# Shaping a nanobody against a MepB domain protein

The target is a MepB domain containing protein from Actinomycetes, possibly one domain of it: MTAHHETPAQPWDDPATGPVPEGLAAAKSLVFDPCGFDCPLPVAEEESADYEAYALCVNGRSVRFRAARTTPTKVGQFVTVWQRSEEGPIRPFDTGDGVDLFVIDSRDGADHGQFVFPWSVLRARDVVSRDGVGGKRGFRVYPPWAVPTSRQAERTRAWQLEHFLALPGDGSVDLDRARALYHA

The starting nanobody is: EVQLLESGGGEVQPGGSLRLSCAASGFTFDDADMSWYRQAPGKQREWVSTIYDGGPTMYAESVKGRFTISRDNAKNTLYLQMSSLRAEDTAVYYCAKEKDPDSGSPRLIDSWGQGTLVTVKP

In silico complex, binder last:
Amino acid sequence: MTAHHETPAQPWDDPATGPVPEGLAAAKSLVFDPCGFDCPLPVAEEESADYEAYALCVNGRSVRFRAARTTPTKVGQFVTVWQRSEEGPIRPFDTGDGVDLFVIDSRDGADHGQFVFPWSVLRARDVVSRDGVGGKRGFRVYPPWAVPTSRQAERTRAWQLEHFLALPGDGSVDLDRARALYHA
Amino acid sequence: EVQLLESGGGEVQPGGSLRLSCAASGFTFDDADMSWYRQAPGKQREWVSTIYDGGPTMYAESVKGRFTISRDNAKNTLYLQMSSLRAEDTAVYYCAKEKDPDSGSPRLIDSWGQGTLVTVKP
């Protein structure tokens, strides 16, 4: 009957790292804490700071967080999906990276939400490479308020929205959907 | 049917400049992510630069600050402005179309041009 246990909220107030970006703070306050997810302090990914990049753990799952950027001449937003290889060149995220979820904060004025992509979905869509083959270094996301006109972009938006969690301004987040997307 | 035709290669002195062009057809250019690759004699083909749908750009570390990728969507043309050229930039340069995220293909590059040779004299 009482088979589930909630984990106490953990503070993210480490002076050495400074405050986390607004989108990641919103993820904690609106999603992680209300869902009872165990979330140790995130670690900044310095080379991708332009996309507010962090590595974190959510209920034992390895997560990469980034904020998408608006590009003014095109519908949707852009986000990077690369990291530095041991040899020096940047490379796409890869199935061998040991990461479970890619969480992308998406915001345009009052419209706000996040994509919660399993690594396996990103592999199936060839955003993430396998054994160093395929993948992309960046790609475009289409939140619900972005309505592209091309057939290709509409198909991309359709599968991306299957992984989208709205973060309404009044804080009324669908926590059942959040638990399903994070499956932690 | 995708076609990519590079031009603008040639011989240049060290420190010189060249501008490569790639005329594209057979797909919606505006929606495509486009890349330049190069292959030096005896070496594997290597990534040089990408320009994404919507304008973001990325560069290999070896060319950052010297090369500029750009696109003219009205003319379906991809460009690579190369400056401060060095002997190690000698290669065949290829225009490449990246695949859509939904394609299912294991390859990042969906179509290649035939290449244009850039030679930087020693």

The target site combines strand residues, including F78, W82, I90 and R140, with loops bearing K74, K136 and R137 and helices bearing R125 and W159. Numbering runs sequentially along each chain, without an antibody scheme. All structures and outcomes here are computed, with no experiment behind them. Each candidate is built from, and compared with, the best design so far, called the reference.

## P to I at position 101, S to R at position 105

What happens when two CDR3 residues that only graze the target, both near its D126, grow larger? The modelled interface improves greatly, and both changes are kept. I101 packs against target V127 and K136, and its backbone hydrogen-bonds to target Q152. Replacing proline may let the loop settle, though neither change is tested alone.

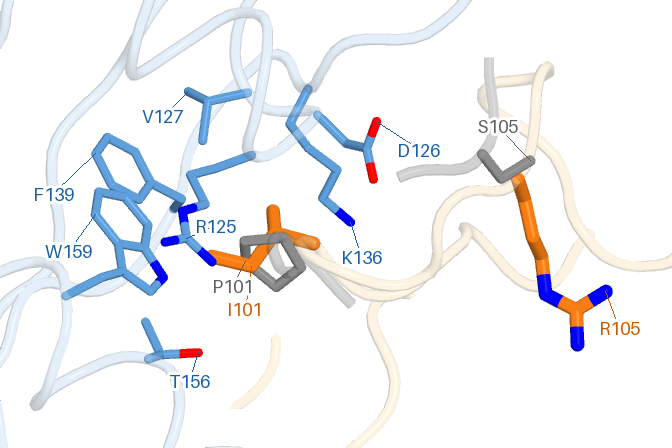
P to I at position 101 and S to R at position 105, with old side chains gray, new ones orange and target residues, including V127 and K136, blue. Throughout, dashed lines are the polar contacts of just the one model drawn; only those that persist from model to model count as bonds in the text.

## A to S at position 32, Y to F at position 52, G to D at position 55

Of these three, only CDR2's Y52 holds the target, lying against its F78, R137 and G138 and hydrogen-bonding to the G138 backbone. Does the binder need that hydroxyl? The candidate ranks better, and all three changes carry forward. F52 keeps the packing without the bond, while S32 and D55 make no lasting contact. The ring appears sufficient, but the source of the gain is unclear.

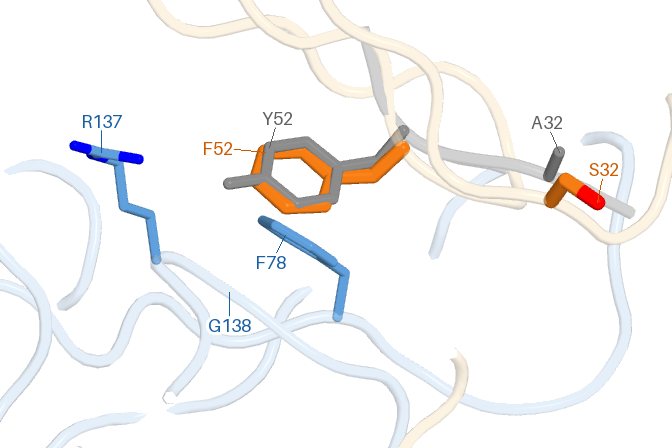
Y to F at position 52 and A to S at position 32, with target F78, R137 and G138.

## K to G at position 99

CDR3's K99 bonds to target K136 through its backbone, so what does removing the side chain do? The change is computed to be favorable and joins the reference. The backbone bond survives, and target R137 gains a hydrogen bond from binder Y37 and a salt bridge from binder E98. Shedding positive charge plausibly suits this basic patch.

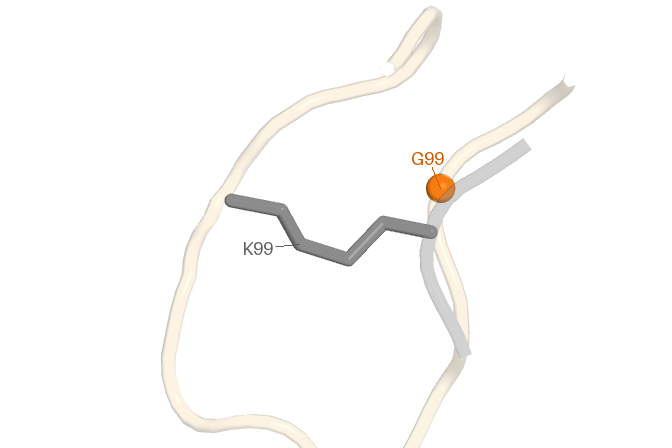
K to G at position 99.

## I to T at position 101

Can threonine stand in for I101, which rests against target K136? It underperforms in silico. T101 merely brushes its surroundings, suggesting that a smaller, more polar side chain fills this spot poorly.

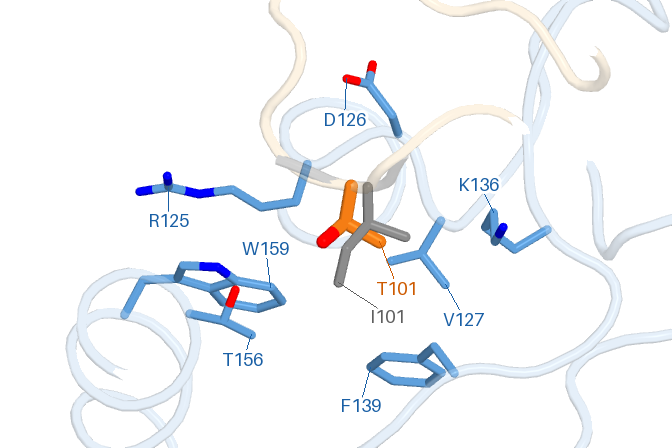
I to T at position 101, with target V127, K136 and T156.

## F to Y at position 52, I to L at position 101, R to D at position 107

F52 meets target F78, R137 and G138, I101 meets target K136, and CDR3's R107 skims target G134. How do two conservative swaps and a charge reversal fare? The candidate ranks worse. Y52 packs as before and L101 reaches target F139, but binder Y37 and E98 release target R137, and binder D102 loses its backbone bond to target R125. These losses may outweigh the added packing.

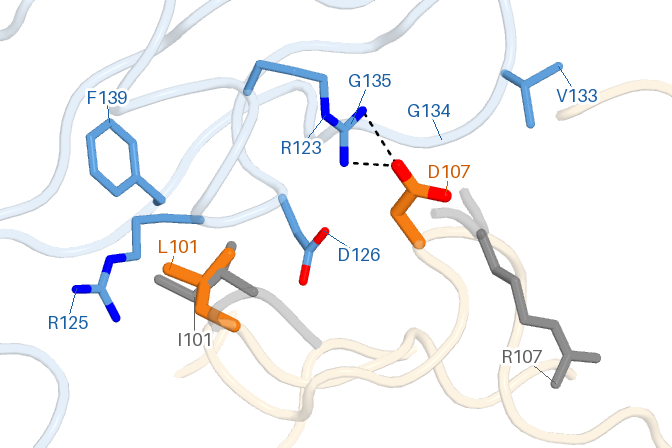
I to L at position 101 and R to D at position 107, with target D126, G134 and F139.

## M to F at position 58

CDR2's M58 lies against target W82 and I90. Would a ring serve differently? The ranking hardly moves, so methionine stays. F58 touches target Y51, F78, T80 and W82 but leaves I90, apparently an even trade of packing.

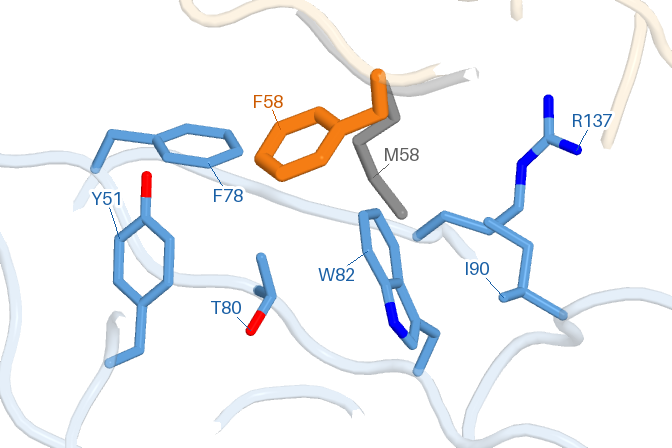
M to F at position 58, with target Y51, F78, T80 and W82.

## I to L at position 101, L to I at position 108

What if CDR3's I101 and L108, resting on target K136 and R137 respectively, exchange isomers? The modelled interface deteriorates. L101 adds target V127 and F139, and I108 shifts to target V133 and G134. The polar links to target R137 and the backbone bond to target R125 disappear again, so branching may govern how the loop sits.

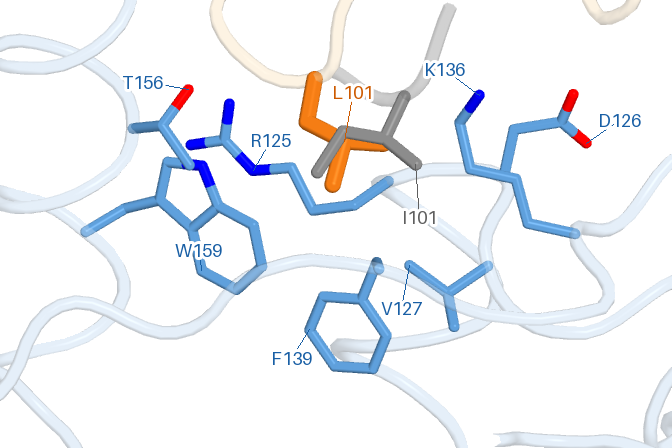
I to L at position 101, with target V127, K136 and F139.

## D to P at position 30

Is proline acceptable where the backbone of CDR1's D30 hydrogen-bonds to target K74? The candidate ranks about level, leaving the reference unchanged. P30 only grazes that lysine, so the bond seems dispensable.

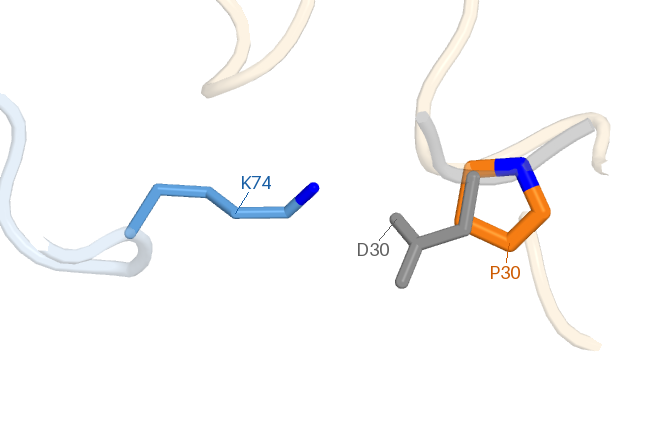
D to P at position 30, with target K74.

## D to Y at position 33, R to K at position 105, L to Y at position 108

CDR1's D33 forms a salt bridge with target K136, R105 has no stable partner, and L108 touches target R137. What do two tyrosines and a lysine bring? Together they are computed to be unfavorable. Y33 packs against target K136 and F139, Y108 against target D126, V133 and G134, and K105 stays free. Target K136 loses its bridges to binder positions 33 and 98, which packing probably cannot repay.

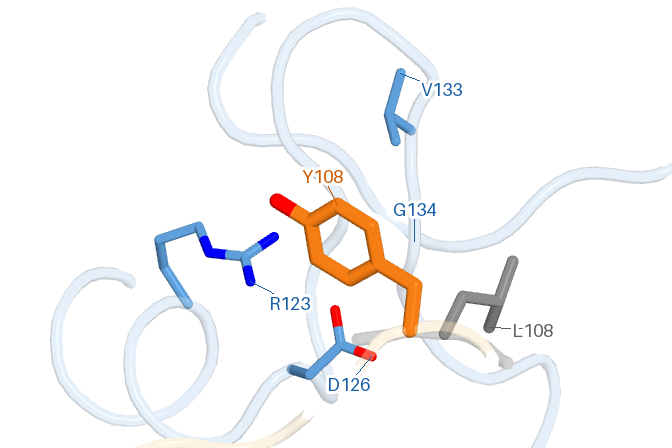
L to Y at position 108, with the old binder laid onto the new pose beside target D126, V133 and G134.

## D to Q at position 31

How much does the salt bridge from CDR1's D31 to target K74 matter? With glutamine, the modelled interface holds steady, and the reference stands. Q31 makes only glancing contact; binder D53, which also pairs with that lysine, may suffice.

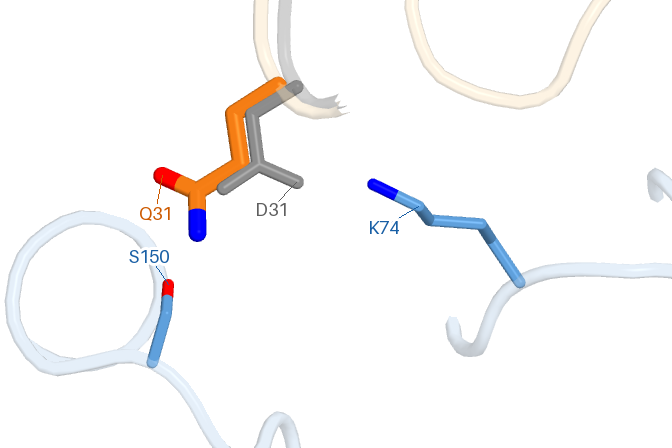
D to Q at position 31, with target K74 and S150.

## I to R at position 101

Could a long, charged side chain take over from I101 against target K136? This candidate ranks far worse. R101 scarcely reaches target Y142 and Q152, and binder D33 and E98 both lose their bridges to target K136. A positive charge beside that lysine likely disrupts the arrangement.

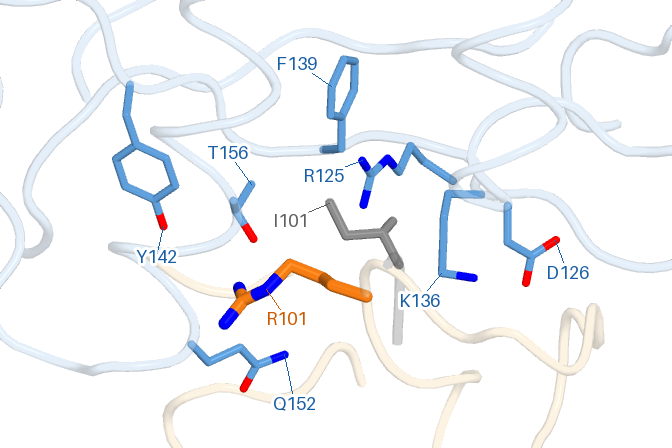
I to R at position 101, with target K136, Y142 and Q152.

## D to F at position 33, F to Y at position 52

What follows if D33, paired with target K136, turns aromatic while F52, on target F78, R137 and G138, regains its hydroxyl? The modelled interface deteriorates sharply. Both rings contact target F78, the position 33 bridge is gone, and binder D53 lets go of target K74 and R140. Crowding may compound the lost charge.

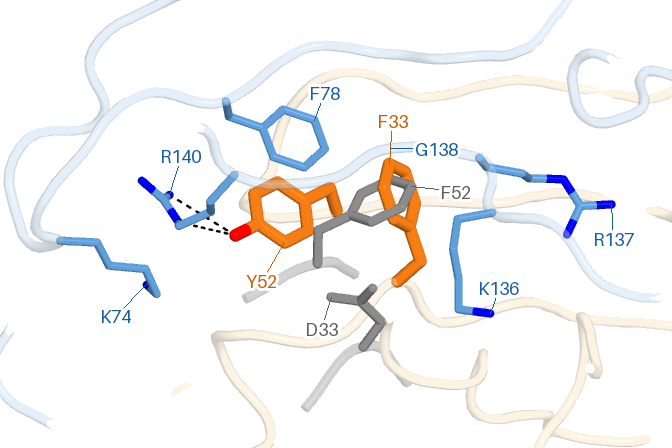
D to F at position 33 and F to Y at position 52, with target F78, K136 and R140.

## F to L at position 52, P to R at position 56

CDR2's F52 and P56 share target F78, and P56 also touches target T71. Can leucine and arginine cover that surface? The pair underperforms badly in silico. No reliable pose emerges, so contacts cannot explain the result, though losing both rings may remove an anchor.

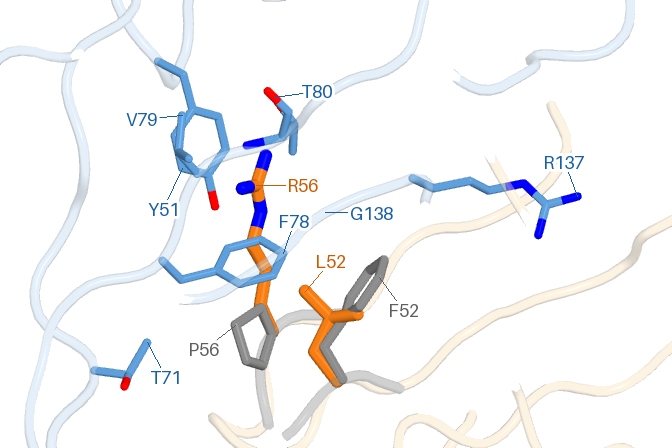
F to L at position 52 and P to R at position 56, laid onto the earlier pose beside target T71 and F78.

## D to Y at position 30

D30 reaches target K74 through its backbone. Does an aromatic side chain alter matters? The change is computed to be roughly neutral and is not kept. Y30 retains the bond and adds packing against the lysine, apparently of little value.

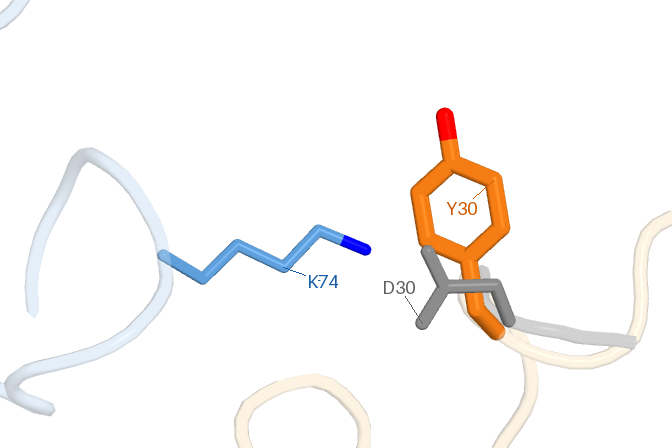
D to Y at position 30, with target K74.

## G to R at position 99, R to S at position 105

G99 bonds to target K136 through its backbone, while R105 lacks a steady partner. What comes of relocating the arginine? The candidate ranks worse. R99 adds hydrogen bonds to the target backbone at D126 and G135, and S105 makes little contact, but binder Y37 and E98 lose target R137. As with lysine, bulk or positive charge at 99 may interfere.

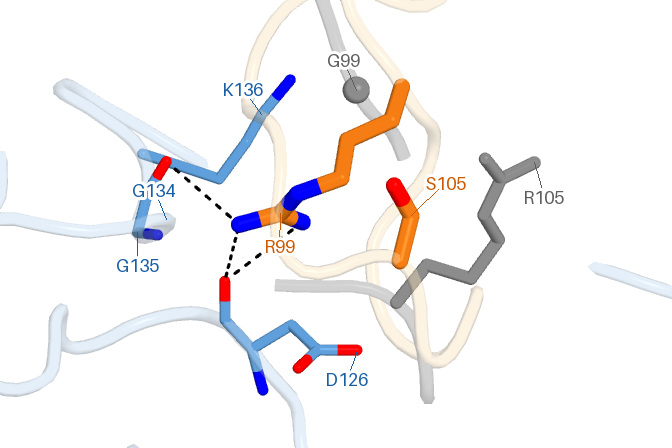
G to R at position 99 and R to S at position 105, with target D126, G135 and K136.

## D to Q at position 33, F to Y at position 52

Can a neutral amide replace D33 opposite target K136, with tyrosine replacing F52 against target F78? The combination underperforms in silico. Y52 recovers its bond to target G138, but Q33 finds no lasting partner. The missing acid is the likelier cause, though it is not isolated.

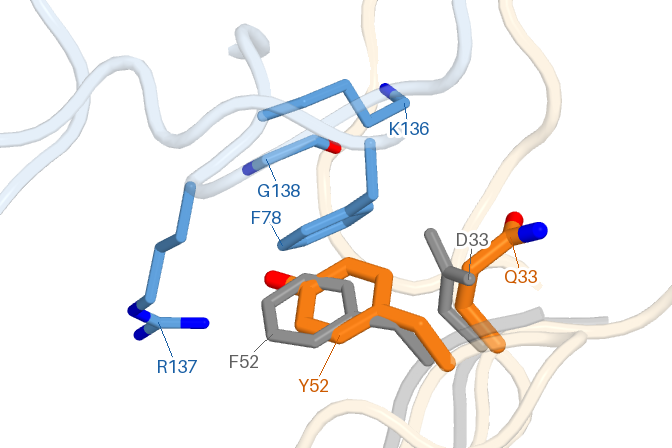
D to Q at position 33 and F to Y at position 52, with target F78, K136 and G138.

## The resulting design

The best design is the third candidate, which ranks far better than the start and has a confidently predicted interface. It carries S32, F52, D55, G99, I101 and R105: EVQLLESGGGEVQPGGSLRLSCAASGFTFDDSDMSWYRQAPGKQREWVSTIFDGDPTMYAESVKGRFTISRDNAKNTLYLQMSSLRAEDTAVYYCAKEGDIDSGRPRLIDSWGQGTLVTVKP

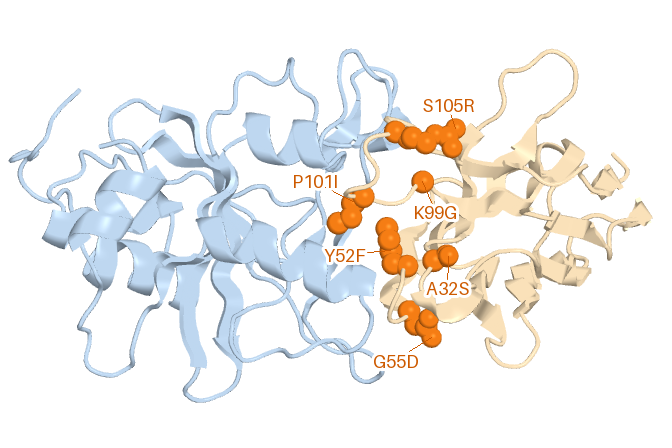
The whole complex, with the target pale blue, the binder pale orange and side chains that differ from the start as orange spheres.

## What this target wants

The predictions favor acids facing the target's basic residues: binder D33 and E98 at K136, E98 with framework Y37 at R137, D53 at K74, and D102 at R125. They also favor nonpolar cover, with binder F52 and P56 on target F78, M58 on target W82 and I90, and framework W47 on target I90 and R137. Within CDR3, they prefer glycine at 99 and isoleucine at 101. Binder positions 30, 31 and 58 tolerate the changes tried.

They argue against polar or positive side chains at 101 and long basic ones at 99. On the evidence of combined changes only, they also discourage leucine at 101, losing the acid at 33, and replacing F52 and P56 together. Extra contacts are not predicted to help when they cost the salt bridges to target K136 or R137.